# Minibinder replacements against a gammaproteobacterial protein-tyrosine-phosphatase

A tryptophan on a loop was the most distinctive residue of this site on the target, a protein-tyrosine-phosphatase from Gammaproteobacteria. The starting design was a helical minibinder of 90 residues, and a script made each variant from the running best. All structures and binding effects described here were predicted by computation, not measured.

Target sequence: MRILMVCLGNICRSPSAEGVLRHKLKQAGLVDKVFVDSAGIGGWHEGDTPDKRAQKVAKNRGYDISGLGARQIQPDDFSSFDVILGMDHNNIKALKQMPQGSAVIDLFLNYAHAERTEMVDPYYGDMQDFDQMFDLLEVGCDAIIQRLKGQL

Starting binder sequence: QDIEEFLDNIFERAKESDDFRKIFEDFLEEVKERFGFTEEEIELFRKEEDKEGVGTPRRLMRLIQFVLGYAQVKEFYEKHGMTPFSLNFQ

Predicted complex (target, then binder):
Amino acid sequence: MRILMVCLGNICRSPSAEGVLRHKLKQAGLVDKVFVDSAGIGGWHEGDTPDKRAQKVAKNRGYDISGLGARQIQPDDFSSFDVILGMDHNNIKALKQMPQGSAVIDLFLNYAHAERTEMVDPYYGDMQDFDQMFDLLEVGCDAIIQRLKGQL
Amino acid sequence: QDIEEFLDNIFERAKESDDFRKIFEDFLEEVKERFGFTEEEIELFRKEEDKEGVGTPRRLMRLIQFVLGYAQVKEFYEKHGMTPFSLNFQ
Repeated sequence: MRILMVCLGNICRSPSAEGVLRHKLKQAGLVDKVFVDSAGIGGWHEGDTPDKRAQKVAKNRGYDISGLGARQIQPDDFSSFDVILGMDHNNIKALKQMPQGSAVIDLFLNYAHAERTEMVDPYYGDMQDFDQMFDLLEVGCDAIIQRLKGQL
Repeated sequence: QDIEEFLDNIFERAKESDDFRKIFEDFLEEVKERFGFTEEEIELFRKEEDKEGVGTPRRLMRLIQFVLGYAQVKEFYEKHGMTPFSLNFQ
């Protein structure tokens, strides 16, 4: 199983989602069966580490995302991944207009909870917005782990 | 220009001015040439503005991010030598 997390810039939401899910996969003994990565719709942060605010909240919660580098989504991703998860409806609109492959495209929180709820971009917010993002990511990734256990 | 710096400048302008429609129109004028948007595409973005509203700086930035996502899809096709897609964003 291969899962790609996608947001606009790949510095706040998607690398945080990658880090949280990877950590929980390790705790569940699933890292040999499930691969997770992240990418951006845009490429202007190529090579950048995640936003420092995201890194700080992650570290305080026991996640290390400081080693991740941003990248733009590529045509091969649409077939090399089984599931591509966008964080908001703008991400989904963009993903669905790109050349499609075998990957299923869904909203992160819809895939996790069967809710059509967006994950709001915290970039223009404050530390509370980043903290709330990680609350949603933790609950969402726990639900994803349960879903994956039922499939494997 | 760095797109991140451009977006940050727009966000700072939106904190100091309530004229979000003018800020959005100025943004559309700048990106129209940069990404080669047609009048039909510009009208699509204006319809999205009417649908979503621009009552706060965050809502304005969300709308601007929608336009940039659209631009990145166009560049994705060009960058990879593929046939451009149609205008039907839903």

## Helices 1 and 4 across the target's loops

The first variant changed binder isoleucine 3 to valine, glutamate 4 to histidine and phenylalanine 76 to leucine. In helix 1, Ile3 had rested on target Trp44, while Glu4 had touched target His45 and hydrogen-bonded to Tyr123. In helix 4, Phe76 had covered target Ile73, Gln74, Pro75, Met98 and Pro99. The predicted call was reduced binding, and the starting design stayed. Val3 and His4 kept the same partners, but Leu76 no longer reached target Ile73 or Pro99. The smaller side chain may have covered that patch less well, though no replacement was tested alone.

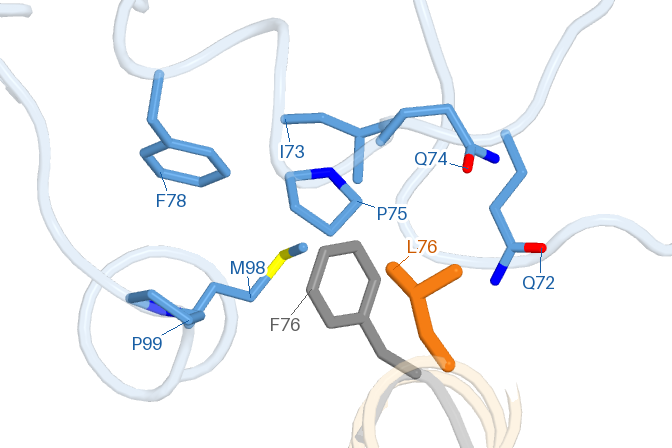
Binder phenylalanine 76 to leucine, with the old side chain gray, the new one orange and target residues, including Ile73, Pro75, Met98 and Pro99, blue. Only one of the repeated predictions is pictured each time, with dashes for its possible hydrogen bonds; only those that persist from model to model count as bonds in the text.

The next variant changed binder glutamine 65 to leucine in helix 4. The glutamine had lain against target Leu8 and hydrogen-bonded to Asp121. The likely effect was far weaker predicted binding, and the replacement was dropped. The variant could not be placed on the target with confidence. A plausible inference is that a purely nonpolar side chain was a poor neighbour for the carboxylate of target Asp121.

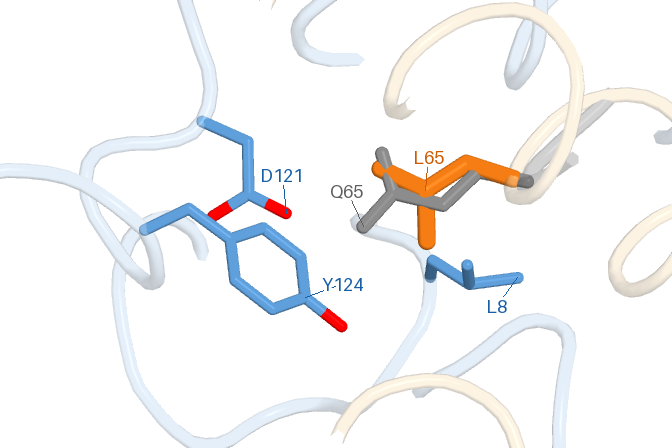
Binder glutamine 65 to leucine, laid onto the earlier design's pose beside target Leu8, Asp121 and Tyr124.

Another variant changed binder phenylalanine 11 to methionine, arginine 62 to tyrosine and glutamine 90 to aspartate. Phe11 in helix 1 had touched target Tyr124, and Arg62 in helix 4 had made a salt bridge with target Glu118 and a backbone hydrogen bond to Asn90. The binder's terminal Gln90 had no steady partner. Predicted affinity turned out about unchanged, and none was kept. Met11 still met target Tyr124, and Asp90 stayed free. Tyr62 lost the salt bridge but kept the backbone bond and leaned on target Asn90, which perhaps compensated.

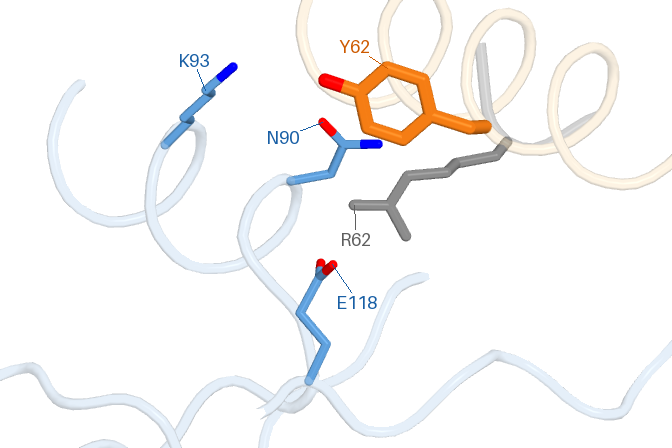
Binder arginine 62 to tyrosine, with target Asn90, Lys93 and Glu118.

Binder leucine 7 to lysine, glutamine 72 to phenylalanine and histidine 80 to tyrosine came together. Leu7 in helix 1 had only grazed target Tyr124. In helix 4, Gln72 had lain on target Ile41, Gly42 and Trp44 and hydrogen-bonded to the target's own Gln72, while His80 had touched target Pro75. The prediction was enhanced binding, and this variant became the running best.

Phe72 gave up the hydrogen bond but kept the packing and extended it to target Leu8. Lys7 settled against target Tyr124, and Tyr80 spanned target Gln74 and Pro75. An aromatic ring probably suited the largely nonpolar surface beside target Trp44, but each replacement added packing, so the credit could not be divided.

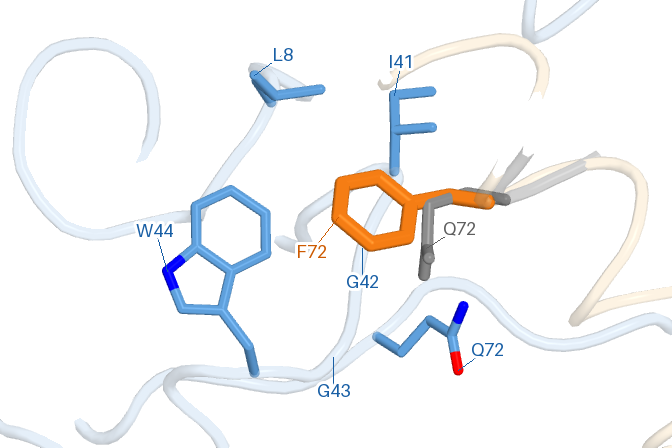
Binder glutamine 72 to phenylalanine, with target Leu8, Ile41, Gly42, Trp44 and Gln72.

## The two ends of helix 4

Early in helix 4, a variant changed binder arginine 58 to glutamine. The arginine had formed a salt bridge with target Asp129. Binding was expected to be neither stronger nor weaker, and Arg58 stayed. Gln58 lost the bridge and only brushed target Tyr124, suggesting that this charge pair contributed little, as is common when water competes for both partners.

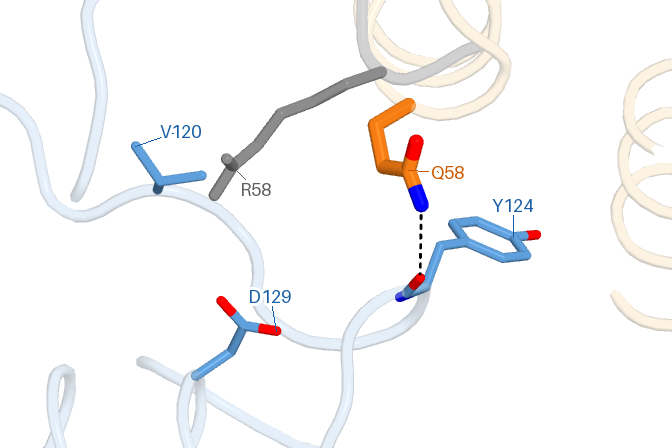
Binder arginine 58 to glutamine, with target Val120, Tyr124 and Asp129.

At the other end of the helix came binder lysine 79 to leucine. In the running best, the lysine had made only glancing contact with target Gln72. Computed affinity turned out far lower, and the replacement was discarded. Leu79 had no lasting partner. Elsewhere, binder Tyr70 left target Gln97, while binder Phe89 gained contact with target Lys93, Ala94 and Gln97. These shifts did not explain so large a loss.

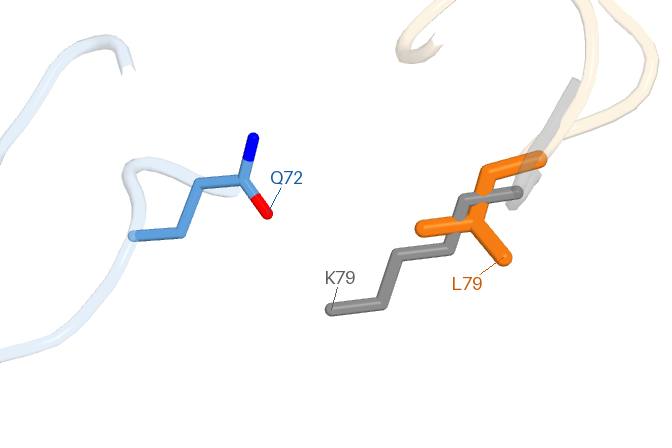
Binder lysine 79 to leucine, with target Gln72.

The following variant changed binder glutamine 1 to histidine, lysine 79 to serine and methionine 82 to arginine. Gln1, at the chain's start, had no regular contact, and Lys79 had skimmed target Gln72. Met82, in the loop after helix 4, had rested on target Pro75 and Pro99. The predicted call was greatly reduced binding, so the running best stood. His1 hydrogen-bonded to the backbone of target Trp44, but neither Ser79 nor Arg82 held on to the target. Losing methionine's nonpolar cover of the prolines may have hurt. So may losing Lys79, since the preceding variant had also lacked it.

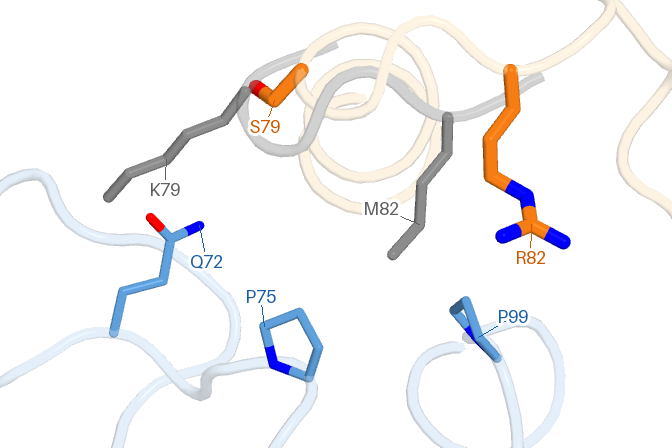
Binder methionine 82 to arginine and lysine 79 to serine, with target Gln72, Pro75 and Pro99.

## Around target Trp44 and Met98

In helix 1, a variant changed binder glutamate 4 to aspartate. The glutamate had lain against target His45 and hydrogen-bonded to Tyr123. The modelled effect was stronger binding, and this became the running best. Asp4 hydrogen-bonded to target Trp44 and His45, while neither it nor binder Asp8 now bonded to target Tyr123. Shortening the side chain by a methylene probably placed the carboxylate where those tryptophan and histidine residues could donate hydrogen bonds to it.

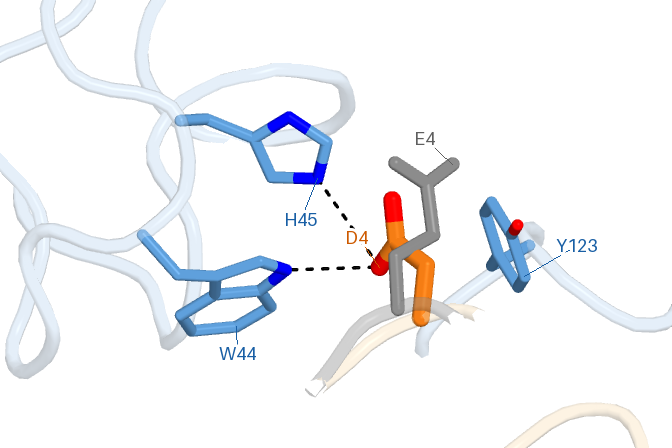
Binder glutamate 4 to aspartate, with target Trp44, His45 and Tyr123.

A helix 4 variant combined binder isoleucine 64 to valine, leucine 68 to isoleucine and tyrosine 77 to arginine. Ile64 and Leu68 had no consistent target contact. Tyr77 had covered target Met98 and Pro99 and hydrogen-bonded to the backbone of Gln97. Predicted affinity came out about the same, and the variant was not carried forward. Val64 remained out of contact, Ile68 grazed target Trp44, and Arg77 kept the backbone bond without the packing. The tyrosine ring thus seemed dispensable, at least in this combination.

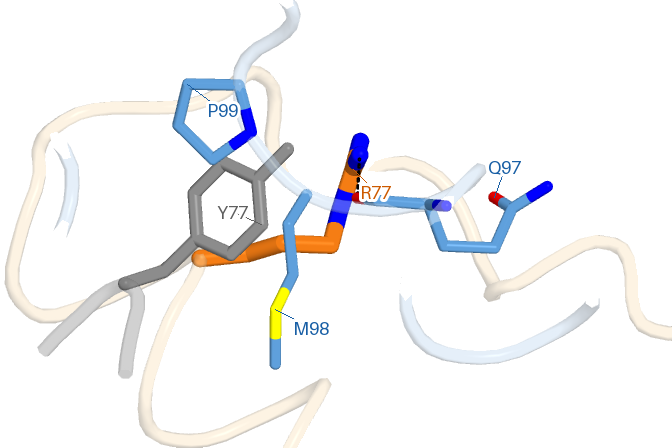
Binder tyrosine 77 to arginine, with target Gln97, Met98 and Pro99.

## Helices 2 and 3

In helix 3, binder glutamate 48 to arginine replaced a residue that had only just reached target Lys93. The prediction was sharply reduced binding, and Glu48 was retained. No reliable arrangement of the complex emerged. Reversing the charge near a target lysine may have caused repulsion. Loss of a salt bridge was a less likely cause, because the running best already lacked the starting design's bridge to target Lys93.

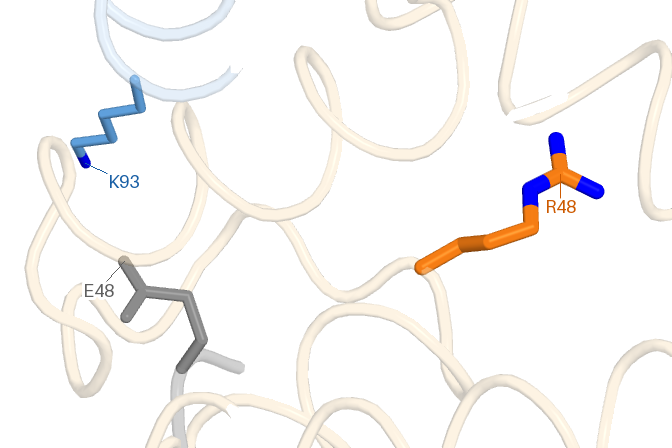
Binder glutamate 48 to arginine, laid onto the earlier design's pose beside target Lys93.

In helix 2, a variant changed binder arginine 34 to tyrosine. The arginine had made no sustained contact with the target. Expected binding was neither stronger nor weaker, leaving the running best in place. Tyr34 found no partner either, and although contacts shifted elsewhere, the position was probably too distant to matter much.

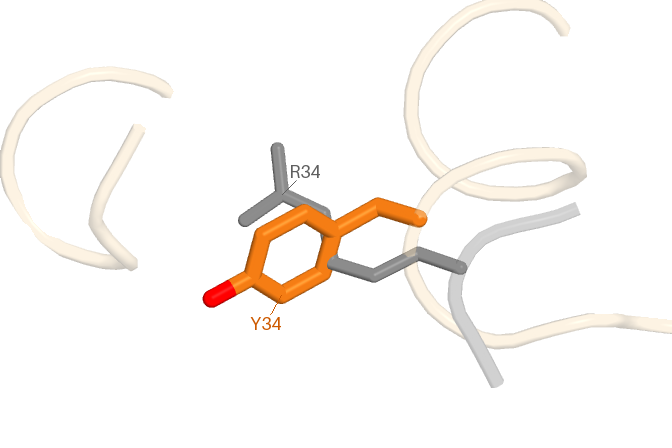
Binder arginine 34 to tyrosine, with no target residue close enough to be drawn.

## Polar contacts at target His45, Asp121 and Asp129

Back in helix 1, a variant changed binder aspartate 4 to asparagine. The aspartate had hydrogen-bonded to target Trp44 and His45. Modelled affinity turned out lower, so Asp4 stayed. Asn4 merely brushed those residues, although binder Asp8 regained its bond to target Tyr123. Because asparagine is close to aspartate in size but neutral, the result suggested that the charged carboxylate mattered as well as the short reach.

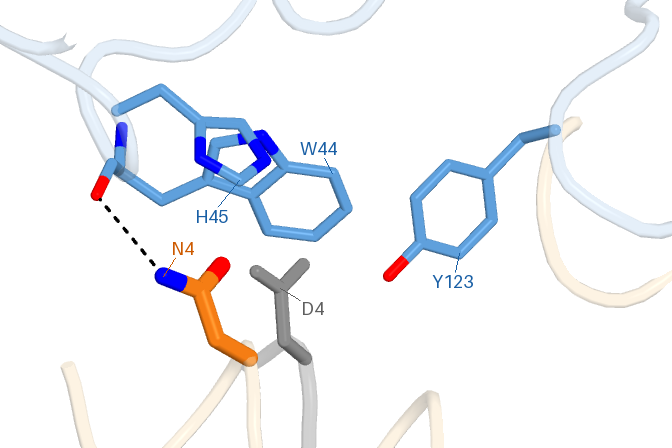
Binder aspartate 4 to asparagine, with target Trp44, His45 and Tyr123.

Next came binder glutamine 65 to asparagine in helix 4. In the running best, Gln65 had still touched target Leu8 but no longer bonded to Asp121. The predicted call was no real change in binding, and Gln65 was kept. Asn65 stayed against target Leu8 and restored the hydrogen bond to Asp121. Taken with the leucine variant, this implied that polarity here counted for more than exact length or that particular bond.

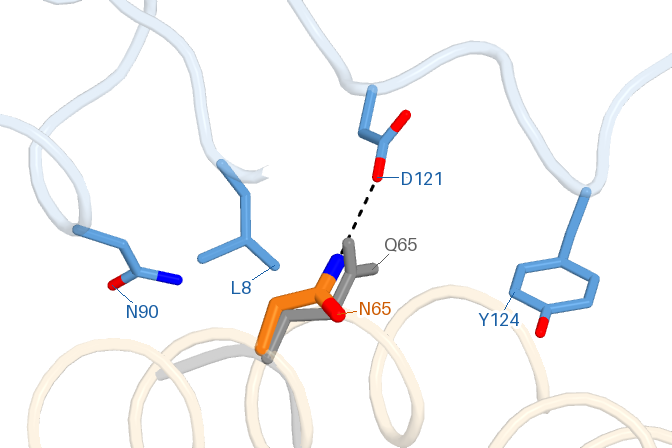
Binder glutamine 65 to asparagine, with target Leu8, Asn90, Asp121 and Tyr124.

Binder arginine 58 to lysine changed the helix 4 residue that had formed the salt bridge with target Asp129. The computed effect was binding of about the same strength, and the running best was unchanged. Lys58 made only light contact with target Tyr124, Gly125 and Asp129. As with glutamine, the bridge appeared to be expendable.

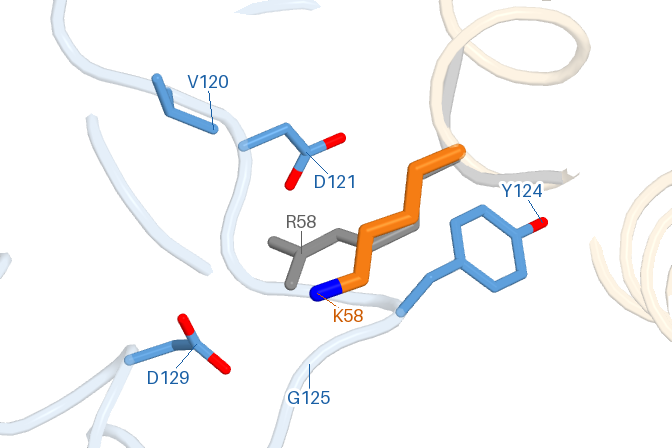
Binder arginine 58 to lysine, with target Tyr124, Gly125 and Asp129.

## Helix 4 opposite target Ala94

A variant changed binder valine 73 to arginine. The valine had sat against target Ala94, Gln97 and Met98. Predicted affinity turned out far lower, and Val73 stayed. The complex could not be modelled with confidence, so there were no new contacts to read. A long, charged side chain probably could not fit the compact, mostly nonpolar space that valine had occupied.

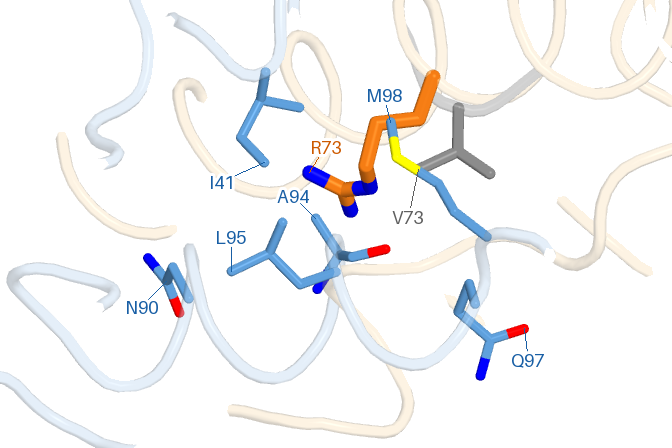
Binder valine 73 to arginine, laid onto the earlier design's pose among target Ala94, Gln97 and Met98.

## The whole interface

The overall best design carried leucine 7 to lysine, glutamine 72 to phenylalanine, histidine 80 to tyrosine and glutamate 4 to aspartate. It was predicted to bind far better than the start, with a confidently modelled interface.

Final binder sequence: QDIDEFKDNIFERAKESDDFRKIFEDFLEEVKERFGFTEEEIELFRKEEDKEGVGTPRRLMRLIQFVLGYAFVKEFYEKYGMTPFSLNFQ

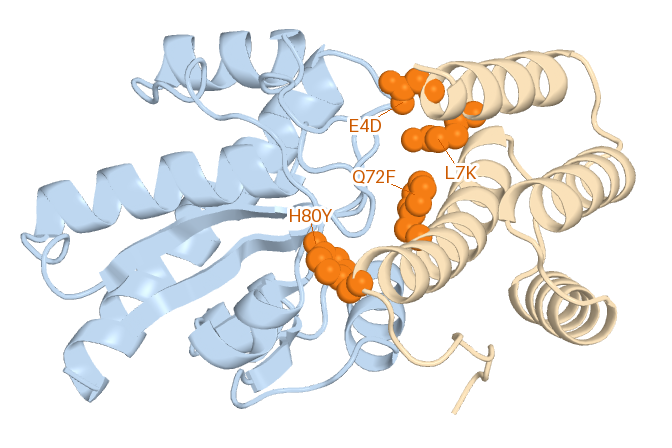
The whole final complex, with the target pale blue, the binder pale orange and the side chains that differ from the start as orange spheres.

The predictions favored a nonpolar face on binder helix 4, with Phe72 against target Leu8, Ile41 and Trp44, compact Val73 against target Ala94 and Met98, and Phe76, Tyr80 and the loop's Met82 around target Pro75. Of these, only position 73 was tested alone. On helix 1, they favored a short acid at position 4, facing target Trp44 and His45, while binder Lys7, Asp8 and Phe11 met target Tyr124. They also favored an amide at binder position 65 and keeping Glu48 and Lys79, despite the faint contacts of those two charged residues.

Binder positions 34 and 58 tolerated the replacements tried. The predictions argued against leucine at 65 or 79, arginine at 48 or 73, and asparagine in place of Asp4.